Substitutions in a nanobody designed against an Actinomycetes carboxypeptidase regulatory-like domain-containing protein

Target sequence: MDEQMRGRVVDGAGRGVADATVMVLRAPGPVPDIAAVSDADGRFVFDSLPAGTYRLRAVGPDGRQGEADVTVPGSGEYQEGVIIRLSGPSAHY

Starting nanobody, numbered sequentially rather than by an antibody scheme: EVQLVESGGGQVETGGSLRLSCQASGSTFEDYYFAWFRQRPGKEREFVATITPRRNIPTYGSSVKGRFTISRDNAKSTVYLQMNSLKPEDTAVYYCYAVSEDGESWGQGTQVTVSS

Co-folded model of the target and the binder:
């Protein structure tokens, strides 16, 4: 059963982050070969994902990163979107 | 875990082109998202480009879109960044980044200097 997954990428203040790339690192089956890019309000969508638990990684335009586990529900259930919060970027070297 | 080694950095004049390479070793190359980041002098690291594992779908930062192209060659386990129409503001250390469910890795960085 495939469902749409919606979410937002936000910064440490909870503001939406545009142009963040959202990648799928873990999936209930084979990891899909997809990525999403957040819009001006930080919103992103993946269409037609099988139900199950996913691990997402978001990377913002300034290199800040965050992860979230999200469950795509079975038929007839919708979640309010997943929130991926980017944390401090002191990831430069 | 994958190990990443960047190369191809150097000095080039404004308007020129340069190709960076990122050689990956030690793991299954096909399962990784790859990305390039850069750190300009006095600035925080910033995203440049990323490419998906198997379908090679690229995404670019707004400041480089239209000028830079990310690509990958699975047979050579190498990721490339073709940089065209270079400007002095592209001067930075460029880092290769890889991530999959198995973990993430950063390269050591390669210096790109664009002179007037």
């Amino acid at each position: 059963m495939d469902e749409q997954m919606r979410g937002r990428v936000v910064d440490g203040a909870g503001r939406g982050v545009a142009d963040a790339t959202v990648m799928v690192l873990r999936a209930p089956g084979p990891v899909p070969d997809i990525a999403a890019v957040s819009d001006a309000d930080g919103r992103f969508v993946f269409d037609s994902l099988p139900a199950g638990t996913y691990r997402l990684r978001a990377v913002g335009p300034d290199g800040r990163q965050g992860e979230a586990d999200v469950t795509v529900p079975g038929s007839g259930e919708y979640q309010e979107g997943v929130i991926i919060r980017l944390s401090g970027p002191s990831a430069h070297y | 875990e994958v190990q990443l080694v960047e190369s191809g950095g150097g000095q080039v004049e404004t308007g020129g082109s340069l190709r960076l390479s990122c050689q990956a070793s030690g793991s299954t190359f096909e399962d990784y998202y790859f990305a390039w980041f850069r750190q300009r002098p006095g600035k925080e690291r910033e995203f440049v480009a990323t490419i998906t594992p198997r379908r090679n779908i690229p995404t670019y930062g707004s400041s480089v879109k239209g000028r830079f192209t990310i690509s990958r060659d699975n047979a050579k386990s190498t990721v490339y960044l073709q940089m065209n129409s270079l400007k002095p503001e592209d001067t930075a250390v460029y880092y290769c980044y890889a991530v999959s469910e198995d973990g993430e890795s950063w390269g050591q960085g390669t210096q790109v200097t664009v002179s007037s």

All structures and effects on binding described here are computed predictions, not measurements.

Step 1. E104D, in CDR3, is predicted to leave the binder no more or less sticky toward the target than the starting design, which remains the incumbent. E104 forms a salt bridge with target R57, whereas the shorter aspartate hydrogen-bonds to target Q65 instead. One polar interaction appears to compensate for the other.

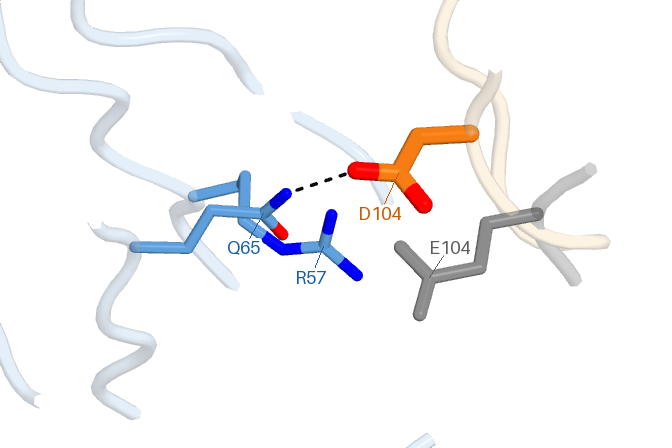
E104D beside target R57 and Q65, with the old side chain in gray, the new one in orange and target residues in blue. Dashes in these pictures mark polar contacts in a single prediction; the text counts only contacts that most of the models share.

Step 2. For R55K, in CDR2, the predicted verdict is neutral for binding, and arginine stays. Either residue rests against target D33 and hydrogen-bonds to it through the binder's backbone, an interaction that needs no particular side chain. Binder Y33 also picks up a contact with target L25, without evident benefit.

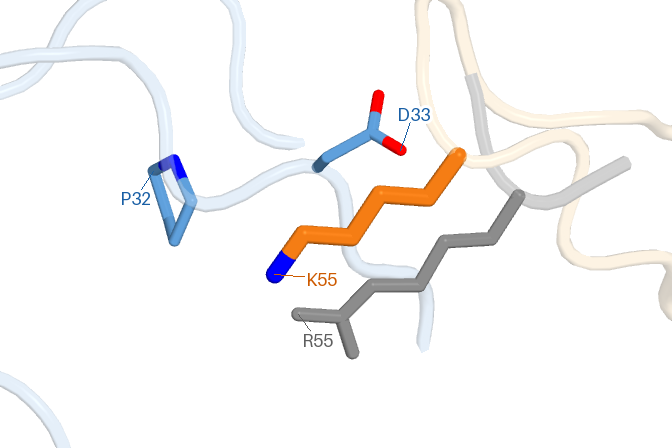
Binder substitution R55K with target P32 and D33.

Step 3. Benchmarked against the incumbent, the CDR3 variant V99P ranks about equally for predicted binding and is not adopted. Valine touches target M23 and L25, while proline keeps only L25. The loop gains backbone hydrogen bonds, from binder S100 and G103 to target R57 and from binder E101 to target R55. Binder E44 is no longer near the like-charged target D62, but binder T59 loses target V37. These gains and losses seem to cancel.

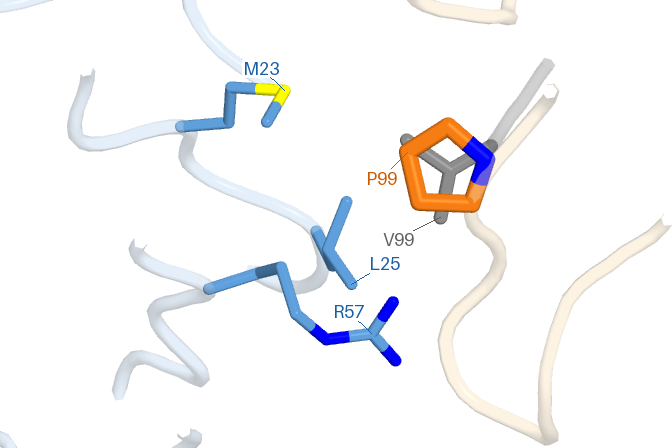
V99P with target M23, L25 and R57.

Step 4. Bearing T52R in CDR2, the binder is expected to bind less strongly, so threonine is kept. T52 lies against target D33 and I34, and with arginine there the complex cannot be placed reliably. A positive charge might seem suited to D33, but the long side chain probably does not fit where this loop meets the target.

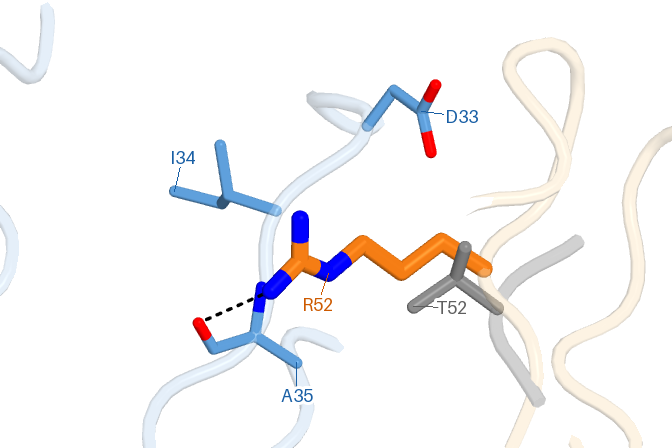
T52R with target D33, I34 and A35.

Step 5. V99Y makes the binder less sticky toward the target in the prediction and is discarded. The valine's contacts with target M23 and L25 give way to an uncertain binding arrangement. Since proline is tolerated here, this hydrophobic spot may accept compact side chains while lacking room for an aromatic ring.

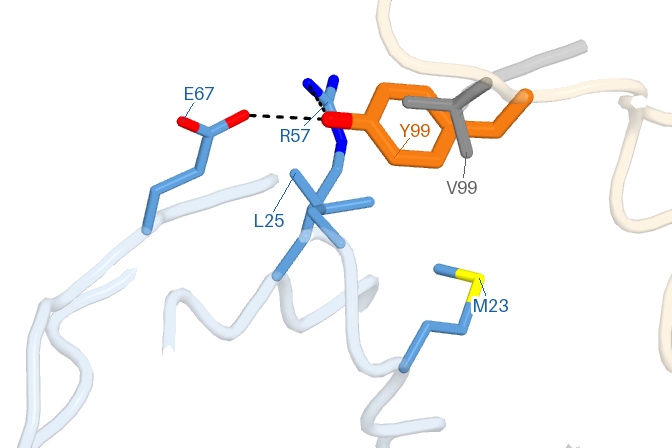
V99Y with target M23, L25, R57 and E67.

Step 6. Y33K, in CDR1, is computed to destabilize binding, and the incumbent stands. The tyrosine lies against target M23 and hydrogen-bonds to the backbone of target V24 and I34. The lysine variant has no dependable docked structure. A flexible, charged chain is plausibly a poor replacement for a ring that covers nonpolar surface while holding a hydroxyl in position.

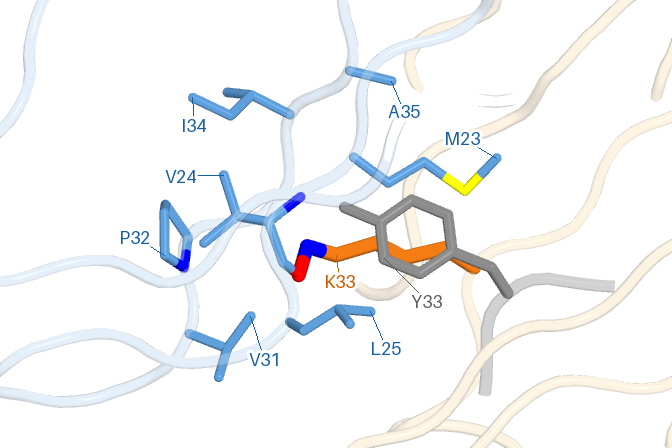
Y33K with target M23, V24, I34 and neighboring residues.

Step 7. Compared with the incumbent, Y33L ranks lower for predicted binding and is dropped. Leucine could in principle pack against target M23, but it cannot make the tyrosine's hydrogen bonds to target V24 and I34, and the binder's placement is again unresolved. Together with step 6, this suggests that the site needs the tyrosine's shape, its hydroxyl or both, beyond hydrophobicity alone.

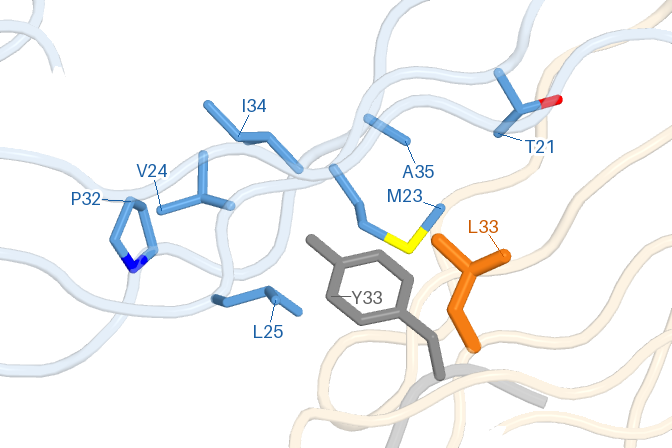
Y33L with target M23, V24, I34 and surrounding residues.

Step 8. With E101T in CDR3, the binder has essentially unchanged predicted binding strength, and the substitution is not retained. The glutamate only grazes target L25 and R26. Threonine settles against both, and binder Y33 gains contact with L25. Closer packing alone seems to offer little here, perhaps because a neutral side chain cannot pair with the charge of R26.

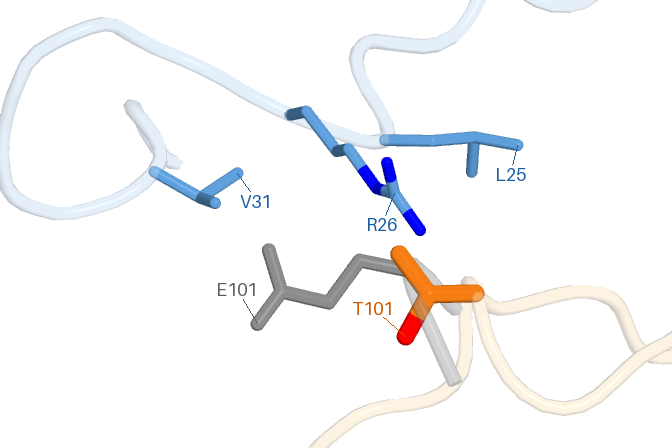
E101T with target L25, R26 and V31.

Step 9. T50D+S100W, in CDR2 and CDR3 respectively, is predicted to make the binder less sticky, and neither substitution is kept. In the incumbent, T50 rests on target T21 and S100 brushes target L25. The double variant yields no trustworthy complex. Burying a carboxylate near T21 could be costly, as could accommodating a bulky indole, but the two effects cannot be separated.

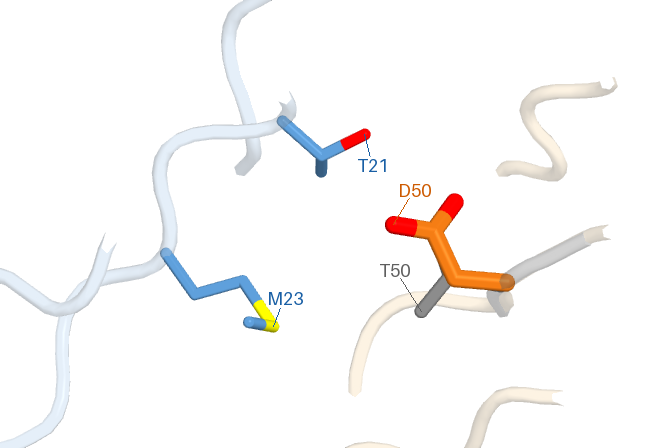
T50D near target T21 and M23, with the variant superposed on the earlier design's pose.

Step 10. The predicted verdict on E101D is stabilizing for binding, and this variant becomes the incumbent. Where glutamate makes only glancing contact with target L25 and R26, aspartate packs against R26 and forms salt bridges with target R26 and R55. The charge is unchanged, so the shorter side chain probably positions it better between the arginines. Binder Y33 also gains target L25, but it does so in steps 2 and 8 without benefit, which points to the salt bridges as the source of the gain.

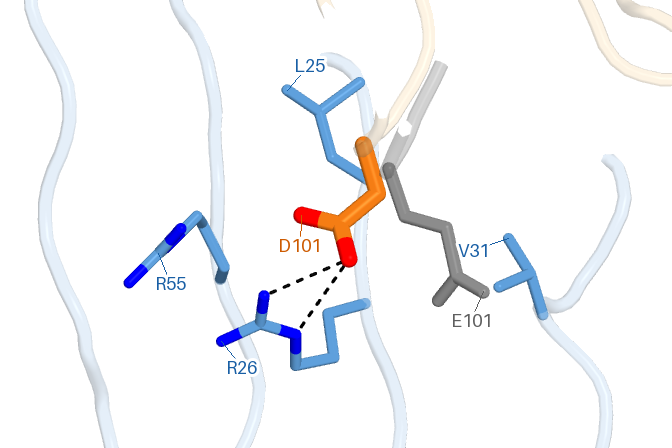
E101D with target L25, R26, V31 and R55.

Step 11. Measured against this incumbent, V99P+E104D ranks higher for predicted binding, and both substitutions are carried forward. Proline keeps the valine's contact with target M23 but not with L25. D104 retains the salt bridge to target R57 and gives up the hydrogen bond that E104 makes to target Q65 in this background. In the framework, binder F47 gains packing on target V59, and binder E44 is relieved of its closeness to target D62. Each substitution is neutral alone in the starting design, so neither can be given the credit. They may jointly favor a CDR3 shape that suits D101.

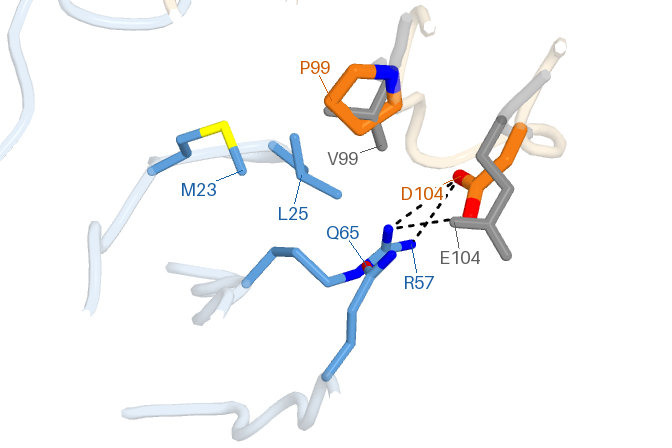
V99P+E104D with target M23, L25, R57 and Q65.

Step 12. Carrying T59V in CDR2, the binder is predicted to bind more strongly and takes over as the incumbent. Threonine touches target V37, whereas valine packs on target T21. Nearby, binder P53 comes against target D33, and binder T52 loses a hydrogen bond to that residue. Replacing a hydroxyl with a methyl preserves the branched shape and probably suits this largely nonpolar patch of target strands.

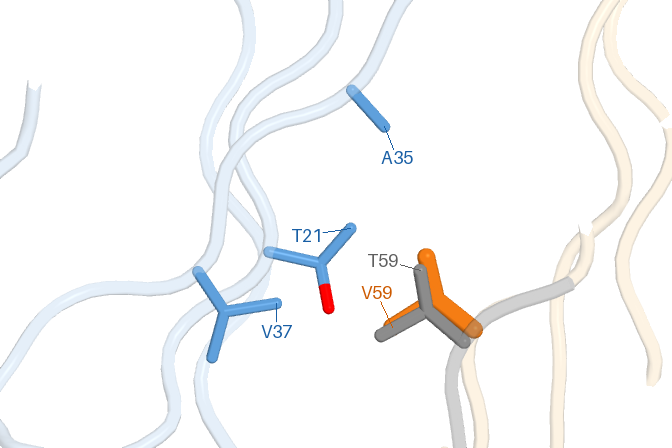
T59V with target T21, A35 and V37.

Step 13. R55K, now in the updated binder, leaves predicted stickiness about the same, and arginine again stays. Here binder R55 has a salt bridge to target D33 in addition to its packing and backbone hydrogen bond. Lysine keeps only the packing, and binder P53 also loses touch with D33. The small effect suggests that these polar contacts contribute little net binding.

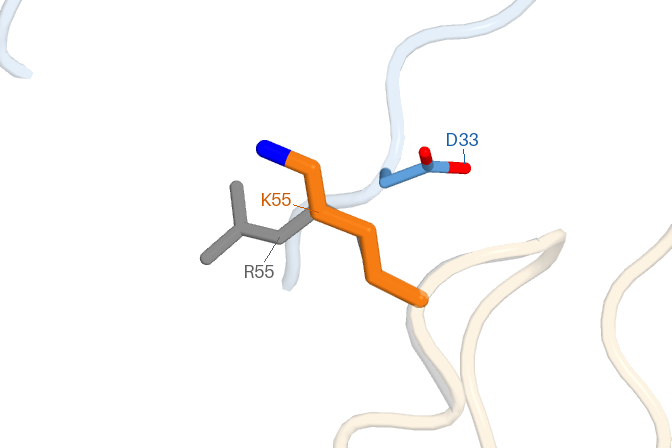
Binder substitution R55K with target D33.

Step 14. S100N, in CDR3, is computed to be strongly destabilizing for binding and is rejected. Serine and asparagine alike make only marginal contact with target L25 and R57. Farther away, binder F47 loses target V59, binder P53 loses target D33, and binder V59 shifts from target T21 to V37. These changes hint at a shift of the whole binder, but the local contacts do not explain so large a penalty.

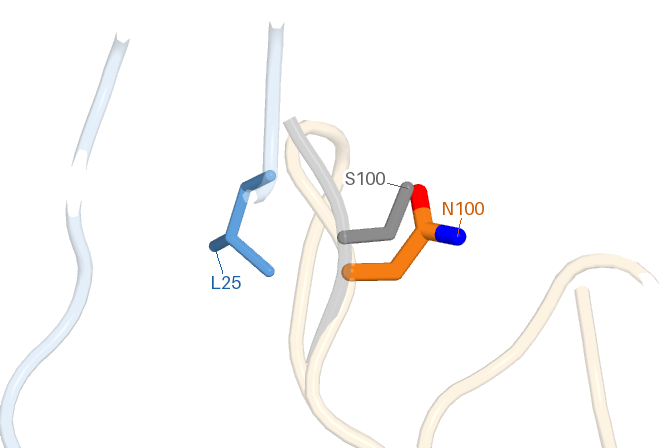
S100N with target L25.

Step 15. Set against the incumbent, the CDR1 variant F34M ranks about level for predicted binding and is not taken up. Neither side chain contacts the target consistently, so there is little to gain or lose directly. At target D33, binder T52 recovers its hydrogen bond while binder P53 loses its packing.

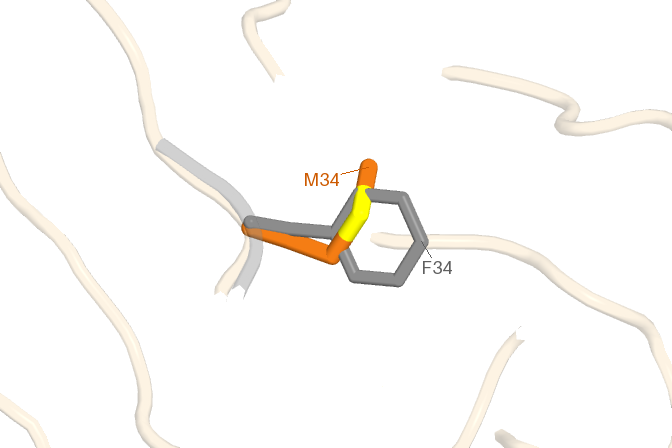
F34M, with no target residue close enough to be drawn.

Step 16. With S100Y, the binder is expected to bind less strongly, so serine remains. In place of the serine's slight contacts, Y100 makes a backbone hydrogen bond to target R57. Binder D101 and G103 add backbone hydrogen bonds to target R55 and R57 respectively, and binder T52 bonds to target D33. However, binder Y97 loses its packing on target Q65, and D101 loses its packing on target L25. Added hydrogen bonds thus need not improve a design. The loop may be best seated with serine, although size alone is no explanation, since asparagine fares worse than tyrosine.

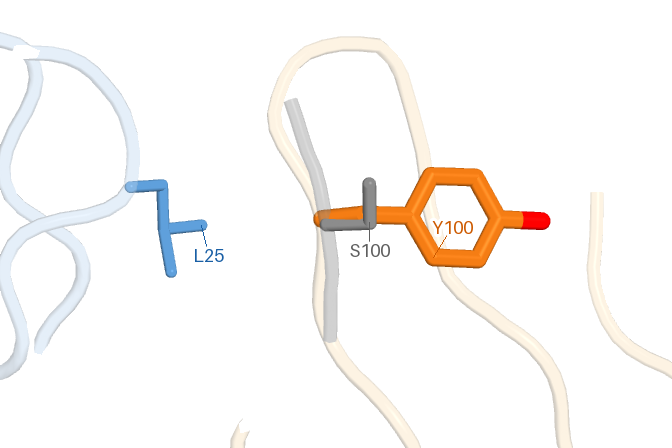
S100Y with target L25.

Step 17. Y97P, at the base of CDR3, renders the binder far less sticky in the prediction and is discarded. Y97 hydrogen-bonds to target R57 and Q65 and also lies against Q65. With proline, no convincing bound arrangement emerges. Proline can supply neither the ring's reach nor its hydroxyl, and it may also distort the strand leading into the loop.

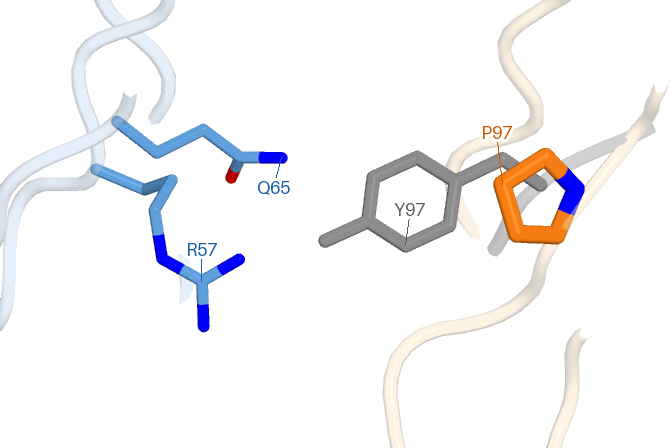
Y97P near target R57 and Q65, with the variant superposed on the earlier design's pose.

Step 18. For N56G, in CDR2, the predicted verdict is stabilizing for binding, and the variant becomes the incumbent. Asparagine has no lasting contact with the target, and glycine only just reaches target D33. Binder V59 now packs on target V37 as well as T21. The benefit is probably indirect, with glycine's backbone freedom letting the loop sit more comfortably against the target.

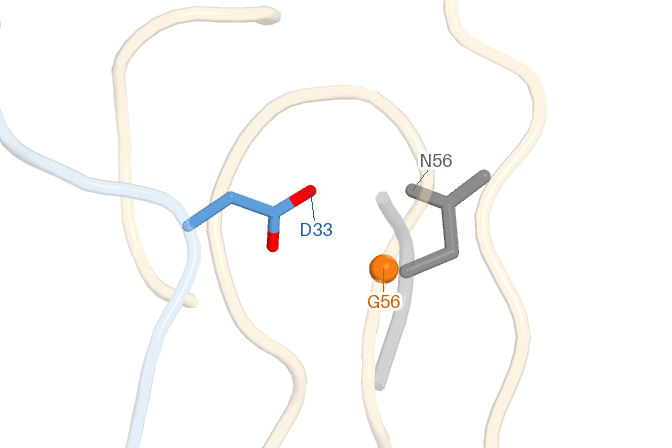
N56G with target D33.

The best design overall is that of step 18, which carries N56G+T59V+V99P+E101D+E104D. Its predicted binding is far better than that of the starting design, and its interface is modelled with confidence.

Final sequence: EVQLVESGGGQVETGGSLRLSCQASGSTFEDYYFAWFRQRPGKEREFVATITPRRGIPVYGSSVKGRFTISRDNAKSTVYLQMNSLKPEDTAVYYCYAPSDDGDSWGQGTQVTVSS

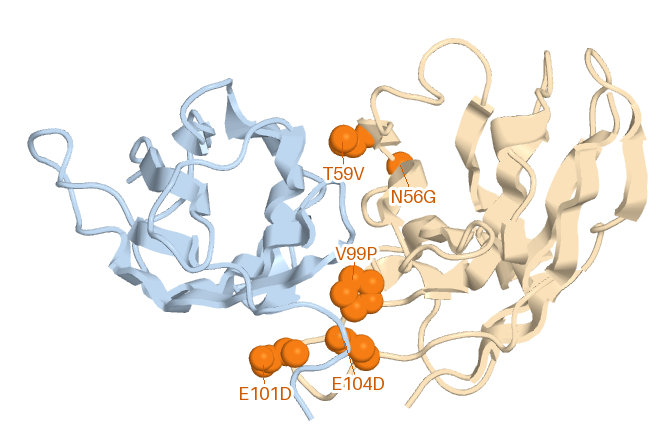
The whole final complex, with the target in pale blue, the binder in pale orange and the side chains that differ from the start as orange spheres.

For this target, the predictions favor tyrosine at binder positions 33 and 97. Y33 covers target M23, V24, L25 and V31 and hydrogen-bonds to the backbone of V24 and I34, while Y97 engages target R57 and Q65. They also favor short acidic side chains facing the target's arginines: D101 for R26 and R55, and D104 for R57, the latter supported only in combination with P99. Compact nonpolar residues suit the strand surface, with binder P99 on target M23 and L25 and binder V59 on target T21 and V37. Framework F37 and F47 extend the interface over target V59, P61 and G63, and binder E46 touches target D62, although none of these is varied here.

Around target D33, the modelled preference is for the small threonine at binder position 52, either arginine or lysine at 55, and glycine at 56. Binder position 34 tolerates methionine. The predictions disfavor lysine or leucine at 33, proline at 97, arginine at 52, tyrosine at 99 and the T50D+S100W pair. They also favor keeping serine at 100, where every replacement tried fares worse even though the serine itself scarcely meets the target.